# Reading an antibody interface with Immunity protein 22

The target was Immunity protein 22 from Janthinobacterium: MGAYGVDGAGRAAKDGEAVSVSDSVPIVHVFVCSGRFASREALQAYLAPTYTEDGDEVPSPFFLETGLTCYEPACFESAMLASPAPLAQLLDGVSYGDSWLAQACADAAAQGVLADTCVCVFAPNQLAHPQRSSLYYVGSYAYAGG

The starting binder was an antibody Fv: VH: QVQLQESGPGLVAPSQSLSITCTVSGFSLTSYGMNWVRQPPGKGLEWLGMIQVVGTTSYNSALKSRLSISKDNSKSQVFLKMNSLHTDDTARYYCARQDYNDLEYWGQGTTLTVSS VL: DIVLTQSPASLSASVGETVTITCRASGNAYDRLAWYQQKQGKSPQLLVYSASYLADGVPSRFSGSGSGTQYSLKINSLQPEDFGSYYCQHSGYNSYTFGGGTKLEIK

Modelled complex:
Amino acid sequence: MGAYGVDGAGRAAKDGEAVSVSDSVPIVHVFVCSGRFASREALQAYLAPTYTEDGDEVPSPFFLETGLTCYEPACFESAMLASPAPLAQLLDGVSYGDSWLAQACADAAAQGVLADTCVCVFAPNQLAHPQRSSLYYVGSYAYAGG
Amino acid sequence: QVQLQESGPGLVAPSQSLSITCTVSGFSLTSYGMNWVRQPPGKGLEWLGMIQVVGTTSYNSALKSRLSISKDNSKSQVFLKMNSLHTDDTARYYCARQDYNDLEYWGQGTTLTVSS
Amino acid sequence: DIVLTQSPASLSASVGETVTITCRASGNAYDRLAWYQQKQGKSPQLLVYSASYLADGVPSRFSGSGSGTQYSLKINSLQPEDFGSYYCQHSGYNSYTFGGGTKLEIK
């Protein structure tokens, strides 16, 4: 069962739809890149919505790419390093890491990831199609709160 | 409105070096990574390498010792250099803009012939 | 690096037929698999990205599927403009790789 695909209820994600991966467990979505953002401000401009003078929300590029249906900024965790490193170094101290980080690092290592930037998107944020991100999508992982 | 155009020498002798320029318009090289791909006559596509927004590069491992990619953001140009040319390097050379993880915009390509 | 093996290398078909082209990856491609069409004398054009999503403007008779190491491009009800070459491509972290291509010719 893939993190984006069929969950324990036997349903599969469809194009362009917001999809709950599982009603029974929260999911973190993990993204990396290297050489993409020159500053933390550039990363935040990619991730965070902006607002018009009338107060209307303008979705970020990340929202539009991944189909984000809810924006809870306290549940985004990101890291930037001066030079590329293995995912474990980027995610040192990441929330709930004991329950999911080992698998994420194994997946990243299998793909040859050395990254200077990582973005982790925790519940209640939901992504309809994380693989459409222009960041490198490592995977989606169930995690155990607290 | 997005345009990419490759230019190069056309004909080069073996053992010499290649330099091809990709000139872009309609977007900024500070916003998109760029890739080089070649295609020998009658054969398939071969990825050569990429240059990321901040200037880091990656190359096809089989060709890495002979390749160098660089860019000049202010001139909207990306450069491909290849040393120690062989007749097998005869191909059409493309530059392509990376959109997301894919190559959505391609130039027309420029033909390089390596012949004595 | 991931090696992609396309089959068949060439294929003859008539207008109106349905064809399937396959792409096998030497290791898990994690759905980072795109399909490109290249018509004679033209630059490649993106058809499918992320294994199964159609690029803008691509007719719905094209569909991509697969996961892991096995991927397919299906073309329903071939049209005259569909003849040409097709390439799969893996977008790895530091390296892109193309399959060897499939030439689709009119029967």

Binder residues carry H: or L: for the heavy or light chain, and target residues have no prefix. Numbering is sequential along each chain.

At the start, the light chain met target strand residues Val32, Cys33, Ala115 and Tyr136, adjoining loops, and helical residues Gln111, Gln131 and Arg132. The heavy chain reached the loops around Gly35 and Ser133. All structures and effects on binding here were computed predictions, not measurements. Each mutant was made from the best design so far, called the reference, and compared with it.

## 1. L:Tyr49Leu

Framework residue L:Tyr49 lay against Arg132 and hydrogen-bonded to it. With leucine there, the complex was predicted to be tighter than with the starting design, and this mutant became the reference.

Leucine only grazed Arg132, and L:Arg32 lost its bond to the Tyr137 backbone. However, hydrogen bonds formed from H:Asn101 to the Leu135 backbone and from L:Asn94 to Ser34, while L:Tyr53 reached His129. The smaller side chain may have let the surrounding interface settle.

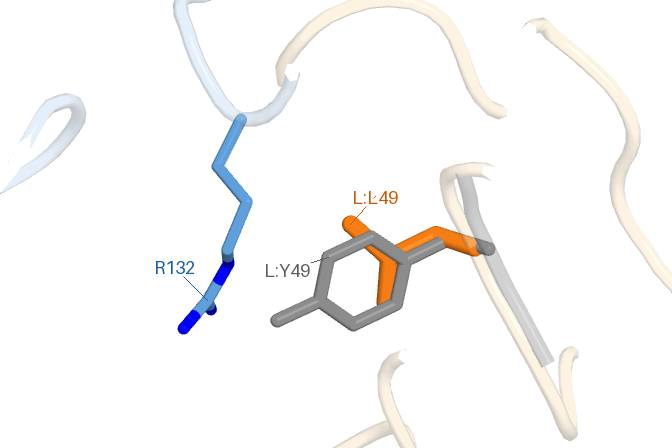
L:Tyr49Leu beside Arg132, with the old side chain gray, the new one orange and target residues blue. The close-ups each come from a single predicted structure, whose polar contacts are dashed; some don't hold up in repeat predictions, and the text doesn't count them.

## 2. H:Tyr100Gln/L:Arg32Glu

H:Tyr100 in CDR-H3 touched Glu65 and Ser134, while L:Arg32 in CDR-L1 rested on Tyr136. This mutant performed far worse than the reference in the prediction.

It could not be placed reliably on the target, so its contacts were unknown. Charge reversal beside Tyr136 was a plausible cause, but the mutations were not separated.

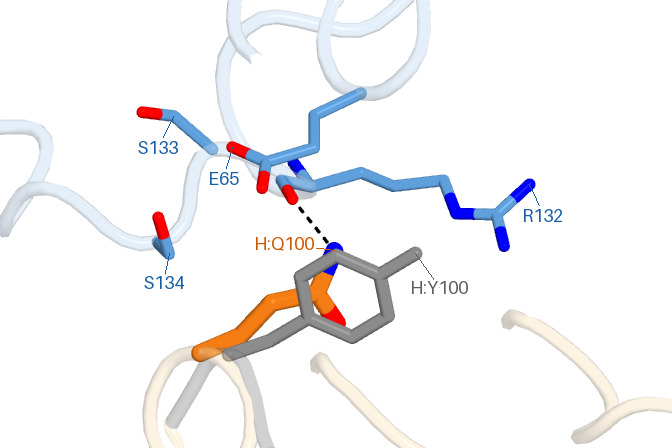
H:Tyr100Gln with Glu65, Arg132, Ser133 and Ser134.

## 3. L:Tyr30Trp/L:Gly92Phe

L:Tyr30 in CDR-L1 leaned on Gln111, and L:Gly92 in CDR-L3 brushed Tyr136. With both enlarged, the complex was expected to form less readily.

Tryptophan met Asp107 and Gln111, and phenylalanine also met Gln111, but light-chain hydrogen bonds to Ser34 and the Gln131 backbone disappeared. Extra bulk against the helix may have disturbed the fit elsewhere.

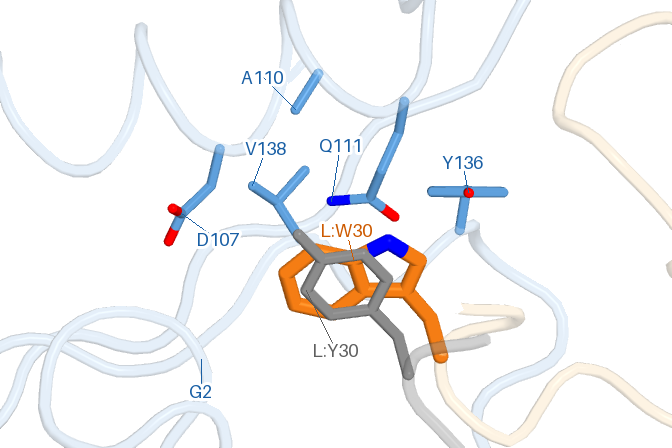
L:Tyr30Trp with nearby residues including Asp107, Ala110 and Gln111.

## 4. H:Val53Thr

H:Val53 in CDR-H2 touched Arg36 and shared a backbone hydrogen bond with Gly35. The modelled complex with threonine was about as tight as before, so the reference stayed.

Threonine, similar in shape but polar, bonded to the backbones of Gly35 and Arg36. Losing the H:Gln52 contact with Gly35 and the L:Asn94 bond to Ser34 perhaps offset any gain.

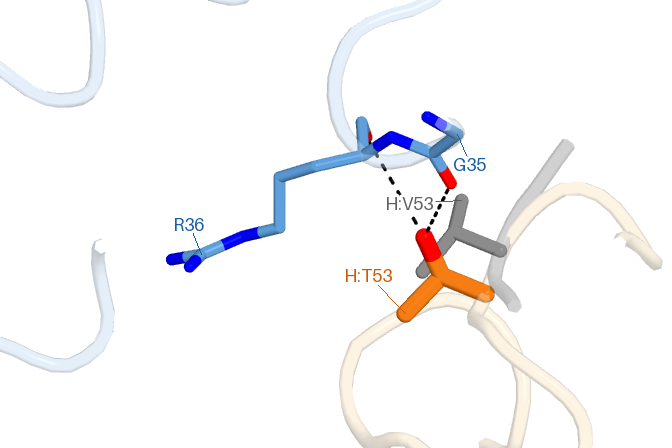
H:Val53Thr beside Gly35 and Arg36.

## 5. L:Arg32Phe/L:Tyr93Val

L:Arg32 contacted Tyr136. L:Tyr93 in CDR-L3 nestled among Val32, Cys33, Val113, Leu114, Ala115 and Tyr136, and hydrogen-bonded to Ser34 and Leu114. The mutant's predicted binding was far worse than the reference's.

Phenylalanine still met Tyr136, but valine reached only Val113 and Tyr136 and made no hydrogen bonds. Bonds to the Leu135 and Gln131 backbones also vanished. Uncovering much of a nonpolar patch probably hurt, though removing the arginine could have contributed.

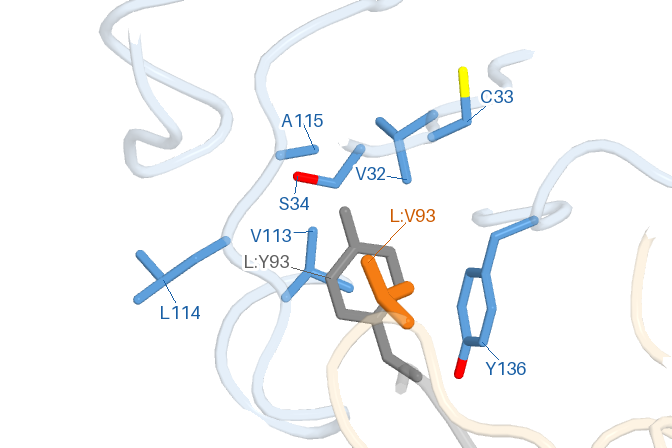
L:Tyr93Val among Val32, Cys33, Ser34, Val113, Leu114, Ala115 and Tyr136.

## 6. L:Ser91Val

L:Ser91 in CDR-L3 made only glancing contact with Tyr136. With valine, the complex was expected to form about as readily, and the mutation was not kept.

Valine remained just as peripheral. The L:Tyr53 contact with His129 and the L:Asn94 bond to Ser34 were lost, suggesting that neither mattered much.

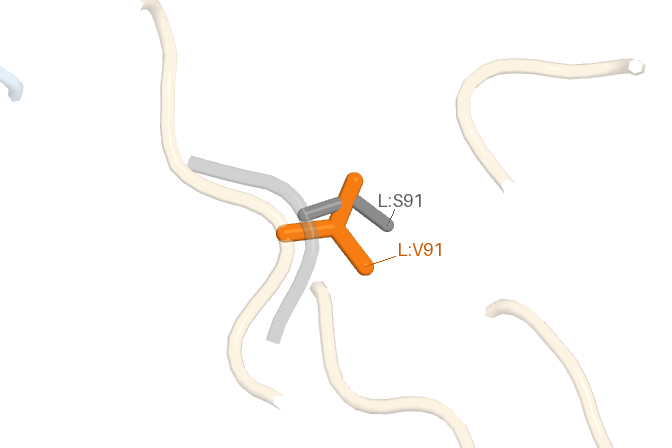
L:Ser91Val, with no target residue near enough to be drawn.

## 7. H:Val53Ala/L:Tyr30His

H:Val53 engaged Gly35 and Arg36, while L:Tyr30 lay against Gln111. The complex bearing both mutations was predicted to be far looser.

Histidine retained Gln111, but alanine made no lasting contact. Neighbouring H:Val54 gained Arg36 while losing Ala38 and its backbone bond to Gly35. A loosened CDR-H2 was one possible cause, and the smaller ring at L:30 another.

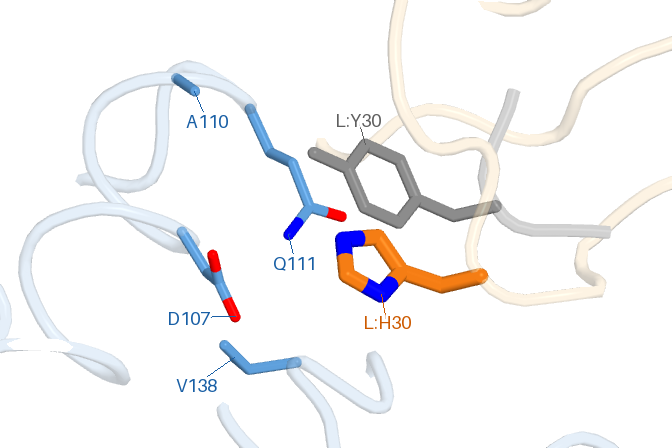
L:Tyr30His with Asp107, Ala110, Gln111 and Val138.

## 8. H:Tyr100His/L:Ser50Asn

H:Tyr100 touched Glu65 and Ser134, and L:Ser50 in CDR-L2 sat against Gln131, bonded to its backbone. In the prediction this mutant performed on par with the reference, which was retained.

Histidine kept the Glu65 contact but not Ser134, and asparagine preserved the backbone bond. Both replacements apparently did enough of the original residues' work.

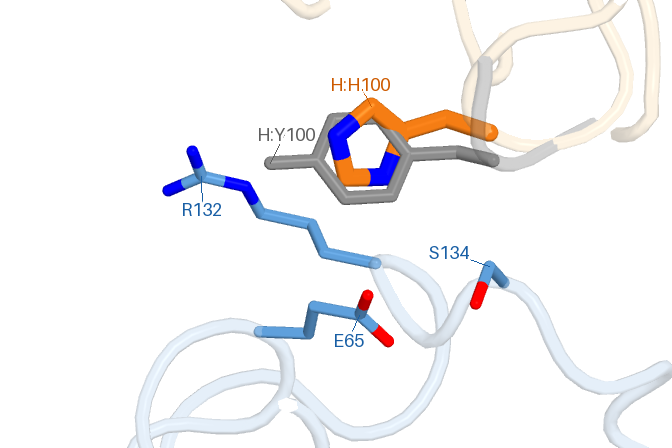
H:Tyr100His with Glu65, Arg132 and Ser134.

## 9. L:Tyr93Trp

L:Tyr93 covered the patch formed by Val32, Cys33, Val113 to Ala115 and Tyr136, bonding to Ser34 and Leu114. With tryptophan, the complex was expected to form more readily, and this mutant became the reference.

Tryptophan covered the same patch, extended onto Ser34 and Gly112, and kept the Leu114 backbone bond. Its broader ring probably buried enough surface to outweigh the lost hydrogen bonds to Ser34.

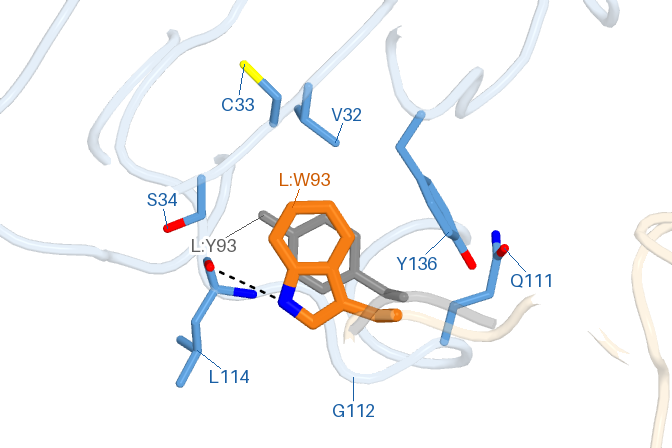
L:Tyr93Trp among residues including Val32, Cys33, Ser34, Gly112, Leu114 and Tyr136.

## 10. H:Val53Arg/H:Tyr100Pro

In this reference, H:Val53 touched Arg36, and H:Tyr100 touched Glu65 and Arg132. The complex with both mutations was predicted to be tighter, and both were carried forward.

Proline rested on Ser134, and the new arginine lay against Arg36 despite their like charges. L:Tyr30 gained a hydrogen bond to Asp107, and the L:Trp93 backbone gained one to Tyr136, while bonds to the Gly35, Leu114 and Leu135 backbones were lost. These mixed changes did not clearly explain the gain, and neither mutation could be credited alone.

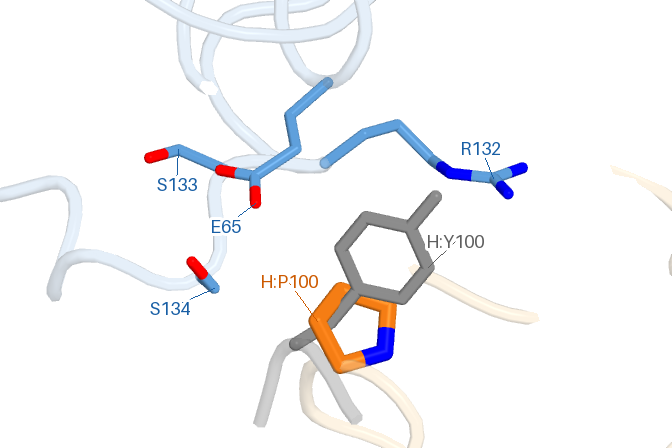
H:Tyr100Pro with Glu65, Arg132, Ser133 and Ser134.

## 11. L:Tyr30Trp/L:Tyr53Leu

L:Tyr30 now lay along Asp107, Ala110 and Gln111, hydrogen-bonded to Asp107. L:Tyr53 in CDR-L2 bonded to Gln131. The mutant's computed binding was worse than the reference's.

Tryptophan still touched Asp107 and Gln111 but lost Ala110 and the hydrogen bond, while leucine merely skimmed Arg132. Tyrosine's size and hydroxyl may suit the Asp107 helix better, although the Gln131 bond disappeared at the same time.

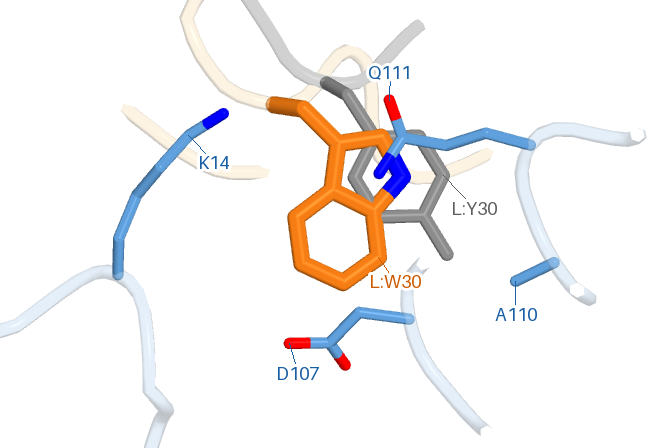
L:Tyr30Trp with Lys14, Asp107, Ala110 and Gln111.

## 12. L:Arg32Gly/L:Ser50Arg

L:Arg32 lay against Tyr136 and hydrogen-bonded to it, while L:Ser50 touched Gln131. After these mutations, the complex was expected to form far less readily.

Glycine had no persistent contact, and the new arginine simply kept Gln131. Arginine's flat, charged end pairs well with aromatic rings, so its removal from beside Tyr136 was a likely cost. Added bulk at L:50 may also have mattered.

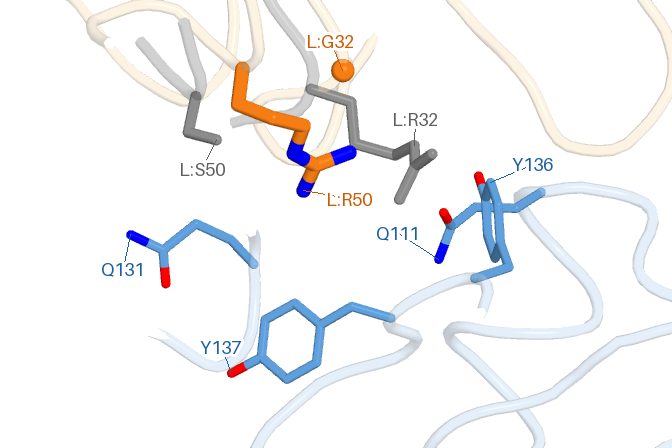
L:Arg32Gly/L:Ser50Arg with Gln111, Gln131, Tyr136 and Tyr137.

## 13. L:Gly92Ile

L:Gly92 scarcely reached Tyr136. With isoleucine there, the modelled complex was far looser.

Isoleucine pressed against Gln111, and the binder shifted on the target. L:Arg32 gained bonds to Gln111 and the Tyr137 backbone, but H:Asn101 lost its bond to the Ser133 backbone and L:Tyr30 its bond to Asp107. Glycine probably provided clearance, or a backbone shape, that bulky residues could not.

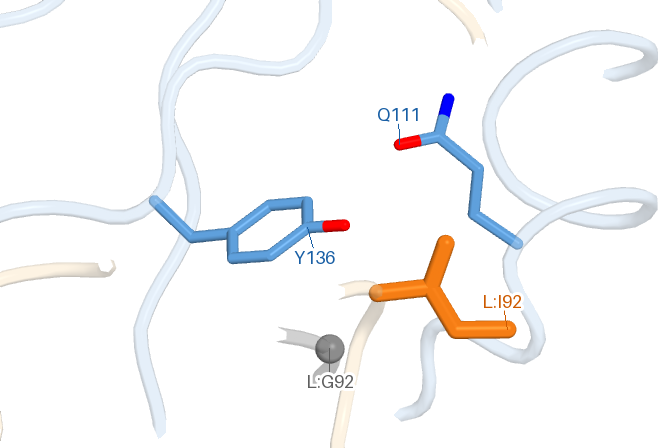
L:Gly92Ile with Gln111 and Tyr136.

## 14. H:Val54Ser/L:Tyr53Asn

H:Val54 in CDR-H2 contacted Gly35 and Arg36, and L:Tyr53 bonded to Gln131. This mutant was predicted to perform on par with the reference and was not kept.

Serine only brushed Gly35, and asparagine made faint contact with Gln131 and Arg132. The original side chains therefore seemed to contribute little at this stage.

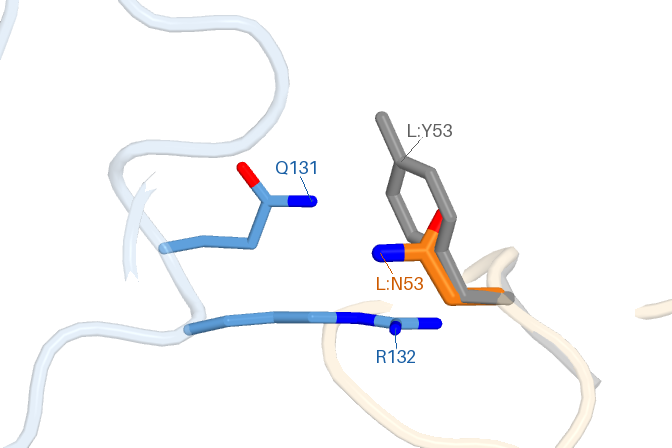
L:Tyr53Asn beside Gln131 and Arg132.

## 15. H:Val54Arg/L:Arg32Leu

H:Val54 sat against Gly35 and Arg36, while L:Arg32 held Tyr136 through contact and a hydrogen bond. With both replaced, the complex was expected to form far less readily.

No dependable binding arrangement emerged, so contacts could not explain the result. Losing the arginine beside Tyr136 and adding positive charge near Arg36 were both plausible causes.

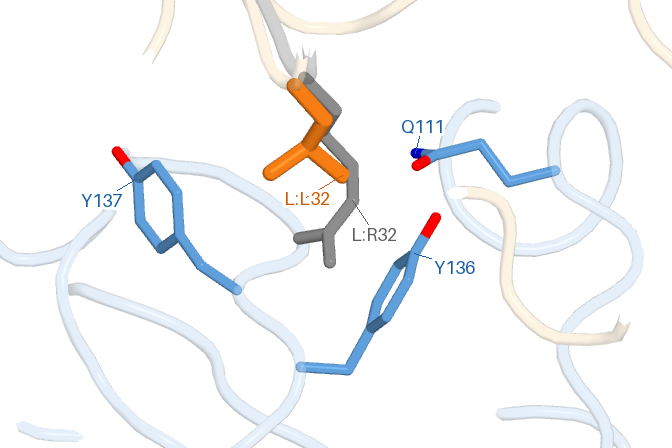
L:Arg32Leu laid onto the reference's pose, with Gln111, Tyr136 and Tyr137.

## What this target wants from a binder

The best design was mutant 10, which carried H:Val53Arg/H:Tyr100Pro/L:Tyr49Leu/L:Tyr93Trp. Its interface was confidently modelled, and its predicted binding was far better than at the start.

Its sequence was: VH: QVQLQESGPGLVAPSQSLSITCTVSGFSLTSYGMNWVRQPPGKGLEWLGMIQRVGTTSYNSALKSRLSISKDNSKSQVFLKMNSLHTDDTARYYCARQDPNDLEYWGQGTTLTVSS VL: DIVLTQSPASLSASVGETVTITCRASGNAYDRLAWYQQKQGKSPQLLVLSASYLADGVPSRFSGSGSGTQYSLKINSLQPEDFGSYYCQHSGWNSYTFGGGTKLEIK

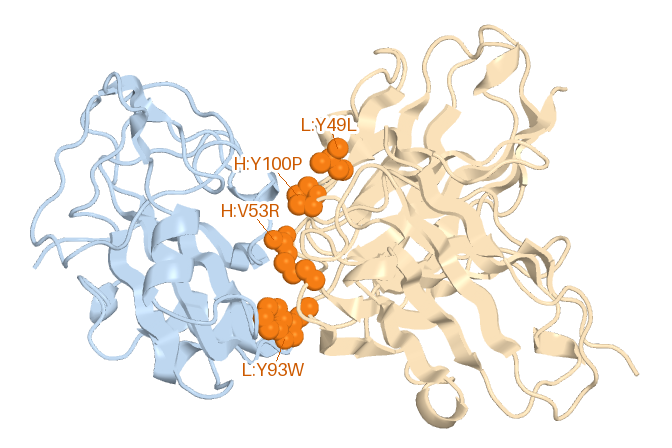
The final complex, with the target pale blue, the binder pale orange and side chains that differ from the start as orange spheres.

The predictions favored an interface carried mainly by the light chain. The clearest preferences came from single mutations: tryptophan at L:93 over the largely nonpolar patch around Val32, Leu114 and Tyr136, glycine beside it at L:92, and leucine rather than tyrosine at L:49 near Arg132.

They also appeared to favor arginine at L:32 against Tyr136 and tyrosine at L:30 along the Asp107 helix. Every mutant replacing either fared worse, though each carried a second mutation. In the heavy chain, H:Arg53 and H:Pro100 were favored as a pair, and H:Asn101 supplied a hydrogen bond to the Ser133 backbone. Valine at L:91, or serine at H:54 together with asparagine at L:53, made little difference.

The predictions argued against bulk at L:92 and, less directly, against a small residue at L:93 or the replacement of L:Arg32 or L:Tyr30.